The target is a PIN domain-containing protein.

Target sequence: MQQVLIDACGWVACIDAKLNIDQAMETLLGPCEWLLLPSVFDELNRLQEDRGRAKPLLLNMLEAKSTRVEDESRSHTDDALLSHAQEHGCAVLTVDTELKRRLYEANVQVIEVRQNNRLHLIDSL

Starting nanobody, numbered sequentially along the chain: EVQLVESGGGLVKPGGSLRLSCAASGFTFSDYTMAWFRQAPGKEREFVSAIESDGTTYYADSVKGRFTISRDNAKNSLYLQMNSLRAEDTAVYYCAARNDKGKRFFNDRNLVWGQGTLVTVSS

In silico complex, binder last:
């Protein structure tokens, strides 16, 4: 089963695009497992506080559908995402331009939300 | 070096059948999840079906009951039997090999693509 690491900005983009995230992921990659780093979830909780109740990030759903993974190095979140993806062959959901570039150059599959409010695999830079 | 070669595409009428094949080389075929994806003109590539190394199968809802995935590990081959074909099944079909959870490739993406084979369903 394909593993997908969730980056905070990737999740926000999916929620804001009102995607059926489960179905969109399955269409793109087939059956997959969502992986959640503690630092990503912490960032999402802070973002939820800033957004207020009117703009929920559905973090209960994210937590319930994800497998928690550890960041043993306590490195910067982007470095942890890259390191874990390389070690375990995970794809990464993100819209961060610099992280996408680093992931692509490291031969990691990158999933992004594009302007058409759909998920895309990055095929080239 | 890894190679995936699809064959069996062609023109078929609605309600017809077609069997796709994928010949694989350059990796231990029996250890990989194999999959079919398709891309219709002007649309994004979408998942069709997968078969794990242990034989567990998955199908997209749009093809369940019409398509059957199978593999022959002795021949390093993947197959897709497509029955009751519809116009919306028109696409280039791609064979893919994917790393199973816990199996690593140095500096590799989890998905290796073939070149594709065109299936056209038309009256």
């Amino acid at each position: 089963m394909q593993q997908v690491l969730i980056d905070a900005c990737g999740w926000v983009a999916c929620i804001d695009a009102k995607l059926n995230i489960d179905q969109a992921m399955e269409t793109l990659l087939g059956p997959c497992e969502w992986l959640l780093l503690p630092s990503v979830f912490d960032e999402l909780n802070r973002l939820q506080e800033d957004r207020g109740r009117a703009k929920p990030l559905l973090l209960n759903m994210l937590e319930a559908k994800s497998t928690r993974v550890e960041d043993e190095s306590r490195s910067h979140t982007d470095d942890a995402l890259l390191s874990h993806a390389q070690e375990h062959g995970c794809a990464v959901l993100t819209v961060d331009t610099e992280l996408k570039r680093r992931l692509y150059e490291a031969n990691v599959q990158v999933i992004e939300v594009r302007q058409n409010n759909r998920l895309h695999l990055i095929d080239s830079l | 070096e890894v190679q995936l070669v699809e064959s069996g595409g062609g023109l078929v009428k609605p309600g017809g059948s077609l069997r796709l094949s994928c010949a694989a080389s350059g990796f231990t075929f029996s250890d990989y999840t194999m999959a079919w994806f398709r891309q219709a003109p002007g649309k994004e590539r979408e998942f069709v079906s997968a078969i794990e190394s242990d034989g567990t199968t998955y199908y997209a809802d749009s093809v369940k009951g019409r398509f059957t995935i199978s593999r022959d590990n002795a021949k390093n081959s993947l197959y897709l039997q497509m029955n009751s074909l519809r116009a919306e099944d028109t696409a280039v079909y791609y064979c893919a090999a994917r790393n199973d959870k816990g199996k690593r490739f140095f500096n590799d993406r989890n998905l290796v693509w073939g070149q594709g084979t065109l299936v056209t369903v038309s009256s």

All structures and binding effects described here are inferred by computation, not observed in experiments.

Q: What does R104K do in the binder's CDR3 loop?

A: The predicted effect is neutral, and the starting design remains the running best. The arginine has no lasting contact with the target, and the lysine, also positively charged, only grazes target G89.

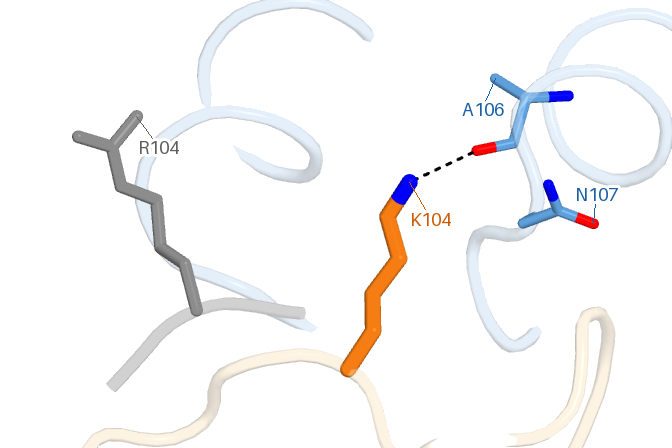
R104K near target A106 and N107, with the old side chain in gray (overlaid on the new pose), the new one in orange and the target's residues in blue. Only one of the repeated predictions is pictured each time, with dashes for its possible hydrogen bonds; the text counts only contacts that most of the models share.

Q: What about L111F, further along CDR3?

A: Here the predicted effect is positive, and F111 is carried forward. The leucine only brushes target Q109, whereas the phenylalanine rests against target L29. The larger ring probably reaches a hydrophobic surface that leucine misses.

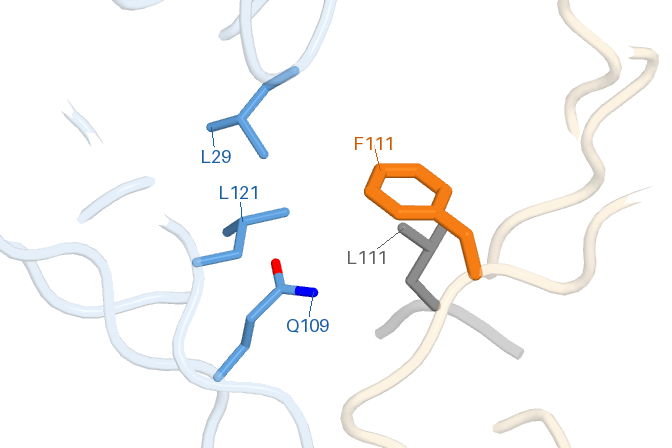
L111F with target L29, Q109 and L121.

Q: How does Y58R+R109L, spanning CDR2 and CDR3, fare?

A: Its predicted effect is strongly negative. In the running best, binder Y58 lies against target M1 and P31, while binder R109 contacts target Y104, N107 and V108 and hydrogen-bonds to the Y104 backbone. The variant cannot be placed reliably on the target, and either substitution could be responsible.

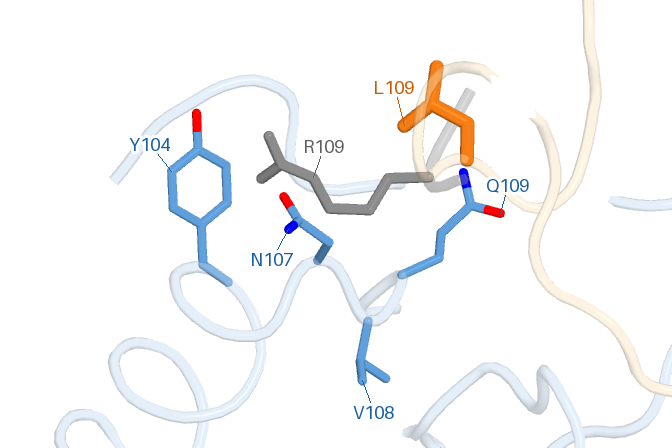
R109L with target Y104, N107, V108 and Q109.

Q: What happens with Y58I on its own?

A: The predicted effect is strongly negative, with no dependable binding pose. Isoleucine is hydrophobic, so that property alone seems insufficient. Tyrosine's broad, flat ring may be what suits target M1 and P31, since aromatic rings often stack well on proline.

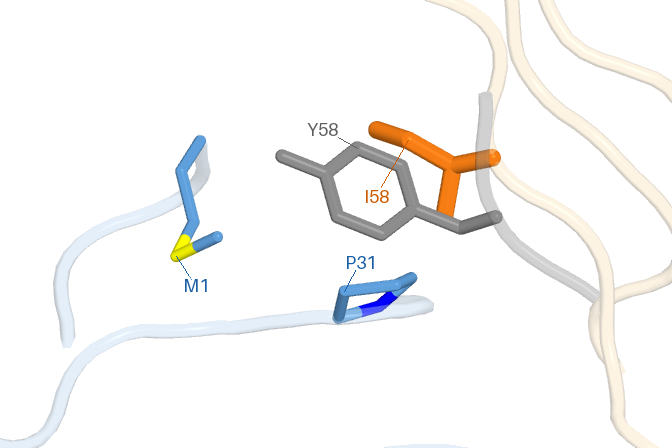
Y58I with target M1 and P31.

Q: What follows from D108F in CDR3?

A: A negative effect is predicted. The aspartate just reaches target N107, and the phenylalanine finds no stable partner. So small a change in contacts does not explain the result.

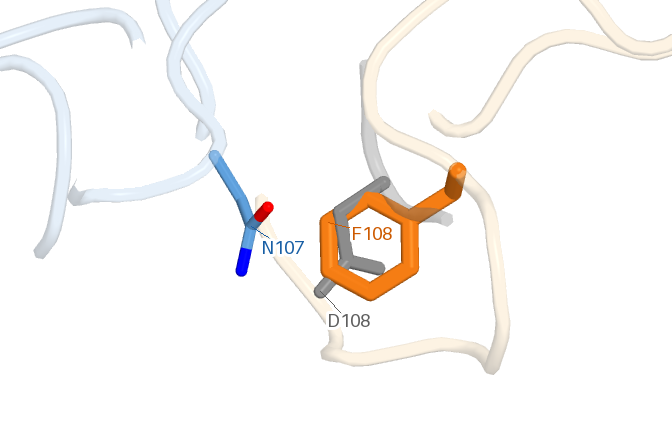
D108F beside target N107.

Q: How does E52S+R109K, in CDR2 and CDR3, compare with the running best?

A: The pair has a negative predicted effect. Binder E52 hydrogen-bonds to the backbone of target M1, which the shorter serine does not do. The lysine keeps none of arginine's contacts with target Y104, N107 and V108, despite sharing its charge. The pose also shifts, and the two losses cannot be weighed separately.

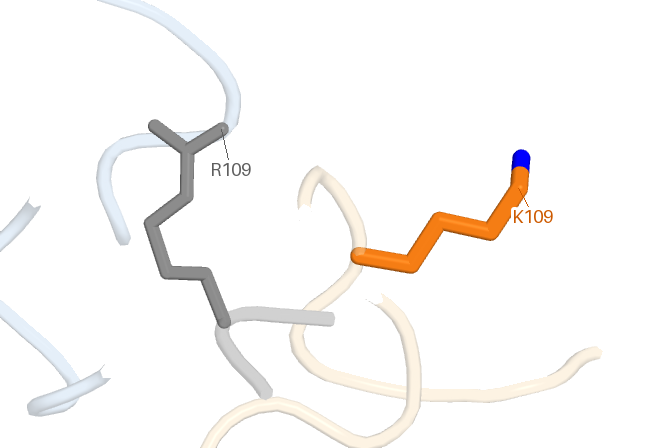
R109K, with the old binder overlaid on the new pose and no target residue near enough to draw.

Q: What does K101L+D108Q do within CDR3?

A: The predicted effect is negative. The leucine gives up lysine's faint contact with target M1, while the glutamine sits more fully against target N107 than aspartate does. A closer local contact does not guarantee a better design overall.

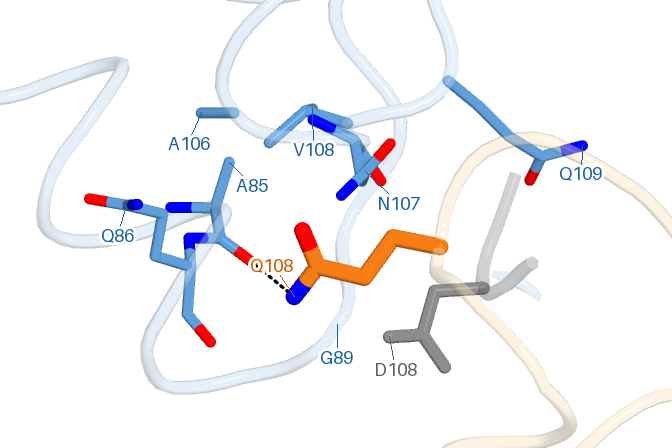
D108Q with nearby target residues, including Q86, G89 and N107.

Q: And R109Y+F111R, in the same loop?

A: This variant's predicted effect is negative too. Neither new side chain holds on to the target, the binder moves, and binder R98 loses its hydrogen bond to the backbone of target L29. A charged arginine is plausibly a poor replacement for the ring on that leucine, though losing binder R109's contacts may matter as well.

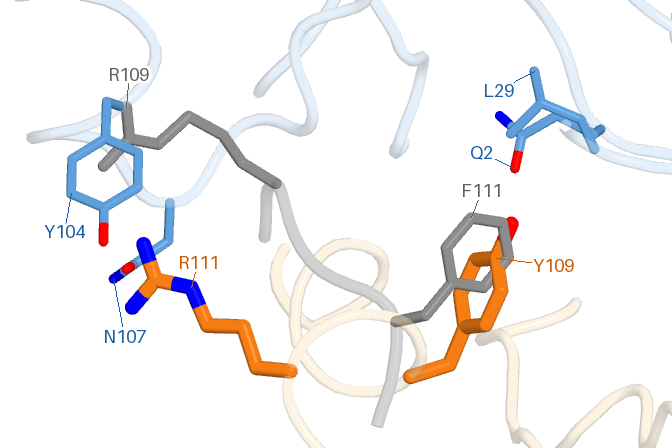
R109Y+F111R with target Q2, L29, Y104 and N107, the old binder overlaid on the new pose.

Q: What is the effect of Y58D in CDR2?

A: It is predicted to be strongly negative, and no trustworthy pose emerges. Short, charged aspartate is probably ill suited to covering the nonpolar side chains of target M1 and P31 as the tyrosine ring does.

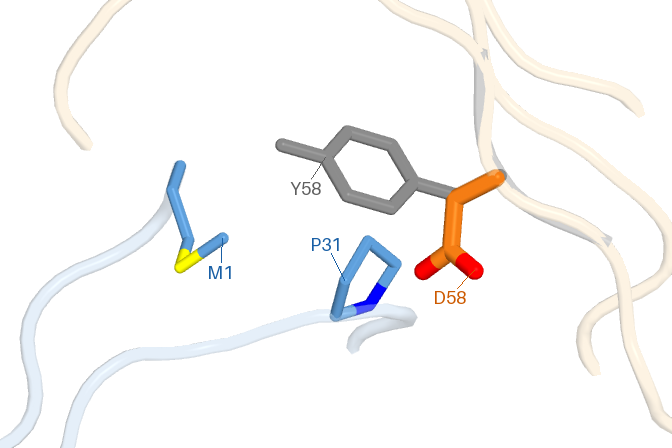
Y58D overlaid on the earlier pose, with target M1 and P31.

Q: How does the binder respond to R104E+N110D in CDR3?

A: The predicted effect is large and negative. In the running best, binder R104 now hydrogen-bonds to the backbone of target Q86, and binder N110 lightly touches target Q109. The variant makes the loop more acidic and removes arginine's hydrogen-bond donors, but its pose is too uncertain to show what matters.

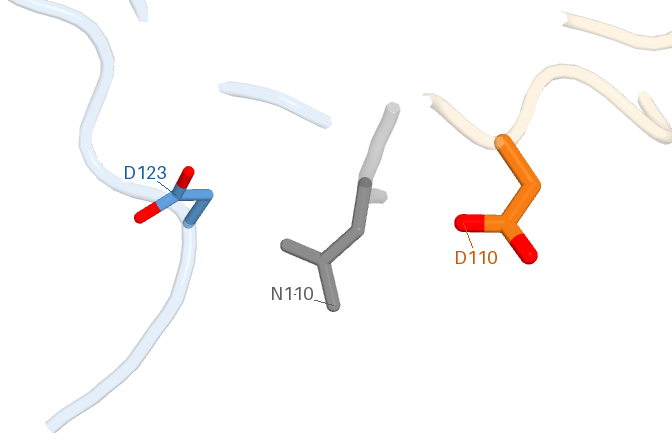
N110D overlaid on the earlier pose, with target D123.

Q: What comes of F105Y+F111D, also in CDR3?

A: Together they have a negative predicted effect. Binder position 105 has no consistent target partner as either phenylalanine or tyrosine. At 111, aspartate loses the ring's contact with target L29, and the binder changes position. Losing that hydrophobic contact seems the likelier cause, although neither substitution is tested alone.

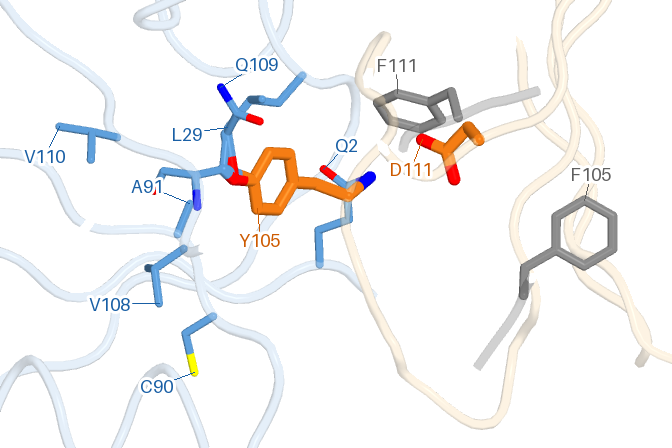
F105Y+F111D with target residues including Q2, L29 and Q109, the old binder overlaid on the new pose.

Q: What does N110L do by itself?

A: Its predicted effect is positive, so L110 joins F111 in the running best's CDR3. Where asparagine skims target Q109, leucine settles against both Q2 and Q109, perhaps fitting the nonpolar stems of these glutamines. Binder R104 gains a hydrogen bond to the backbone of target N107, and binder D108 packs against that residue. In exchange, binder R109 no longer rests on N107, and binder R98 loses its bond to target L29.

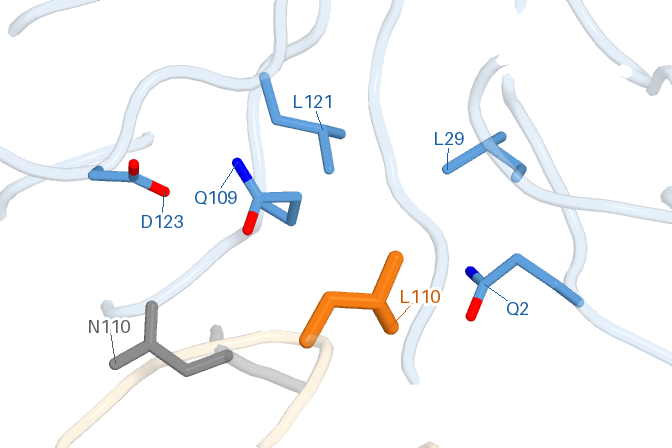
N110L with target Q2, L29, Q109, L121 and D123.

Q: How does Y58P+R104L, in CDR2 and CDR3, turn out?

A: The computed effect is negative. Proline keeps tyrosine's contact with target P31 but does not reach M1. The leucine loses arginine's packing against target N107 and V108, along with its hydrogen bond to the N107 backbone. Both sites lose contacts, so the cost cannot be assigned to one.

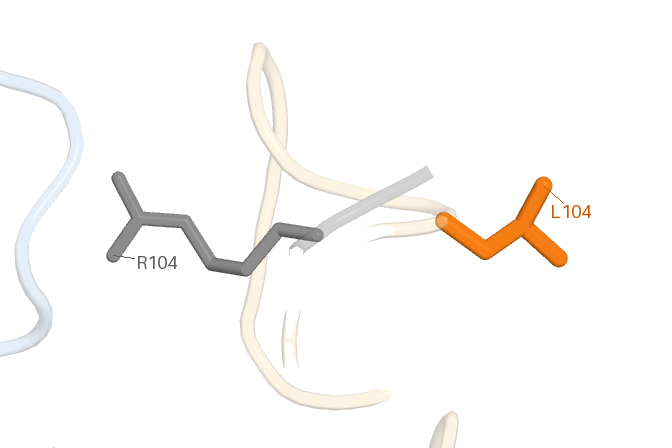
R104L, with the old binder overlaid on the new pose and no target residue close enough to show.

Q: What does R104G+D108S do in CDR3?

A: A positive effect is predicted, and both substitutions enter the running best. Glycine gives up arginine's contacts with target N107 and V108, while serine stays against N107 as aspartate does. The gains appear elsewhere: binder framework residue F37 meets target L28, binder R98 regains its hydrogen bond to the backbone of target L29, and binder D100 forms one to the backbone of target M1. Smaller side chains and glycine's flexibility may let the loop settle better, but the credit belongs to the pair.

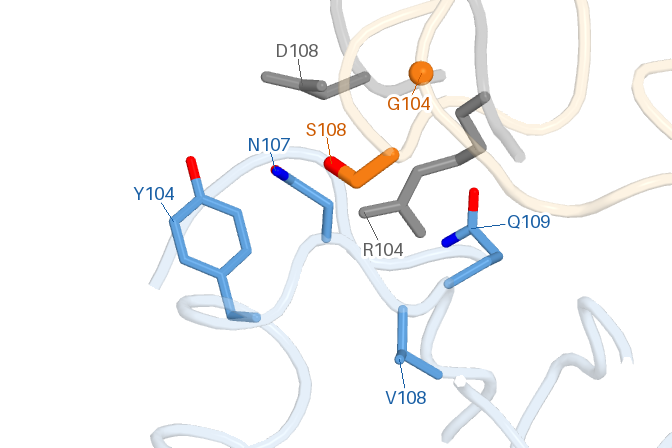
R104G+D108S with target Y104, N107, V108 and Q109.

Q: What happens when L110N restores the starting residue at that position?

A: The predicted effect is strongly negative. Binder L110 now lies against target Q2, L29 and Q109, and its backbone hydrogen-bonds to Q109. Asparagine makes a hydrogen bond to Q109 but loses the packing. The pose shifts, binder F37 leaves target L28, and binder R98 and D100 lose their bonds to the backbones of target P31 and M1, respectively. This suggests that leucine helps seat the wider interface.

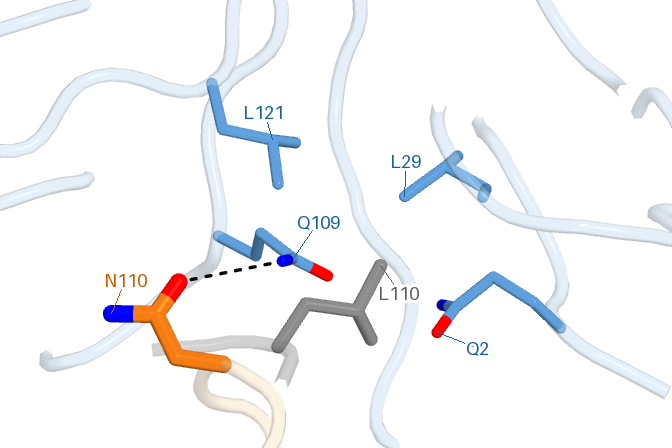
L110N with target Q2, L29, Q109 and L121.

Q: How does L110Q compare with the running best?

A: A large negative effect is predicted. Glutamine remains against target Q109 but loses Q2 and L29, and the binder moves. Binder R109 picks up contacts with target Y104 and N107, while binder F37 parts from target L28 and binder R98 loses its hydrogen bonds to target L29 and P31. A longer polar side chain apparently cannot replace leucine's nonpolar packing either.

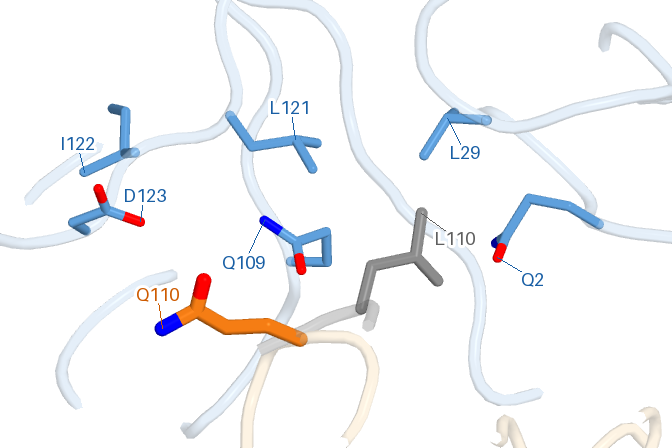
L110Q with target residues including Q2, L29, Q109 and L121.

The best design overall is R104G+D108S+N110L+L111F. It is predicted to be far better than the starting nanobody, and its interface is modelled with confidence.

Final sequence: EVQLVESGGGLVKPGGSLRLSCAASGFTFSDYTMAWFRQAPGKEREFVSAIESDGTTYYADSVKGRFTISRDNAKNSLYLQMNSLRAEDTAVYYCAARNDKGKGFFNSRLFVWGQGTLVTVSS

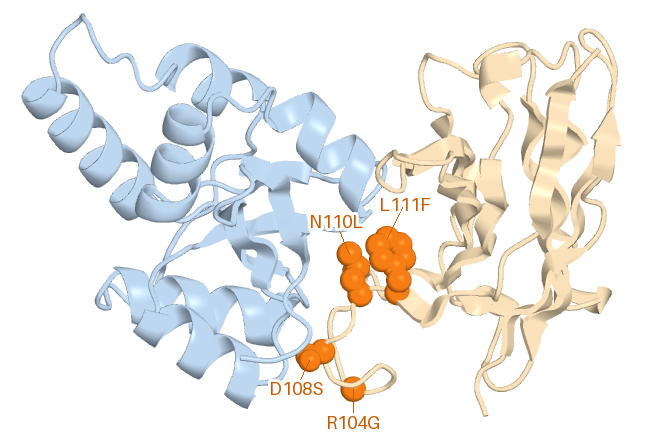
The final complex, with the target in pale blue, the binder in pale orange and the side chains that differ from the start as orange spheres.

The predictions favor a binder that covers target L29 and its surroundings with nonpolar side chains. Leucine at binder position 110 fits among target Q2, L29 and Q109, and phenylalanine at 111 covers target L29 and L121. They also favor keeping tyrosine at binder position 58, where it spans target M1 and P31. Single substitutions support all three choices.

Around these, binder framework residues F37 and F47 cover target E26 to P31, and binder R98, D100 and K103 hydrogen-bond to the target backbone, though none of these positions is varied. Small residues at binder positions 104 and 108 are favored as a pair. Binder R109 seems worth keeping, since every variant replacing it fares worse, although each also carries another substitution.

The predictions argue against polar side chains at binder position 110, nonaromatic replacements at 58 and bulky phenylalanine at 108. On the weaker evidence of paired substitutions, they also disfavor a charge at 111.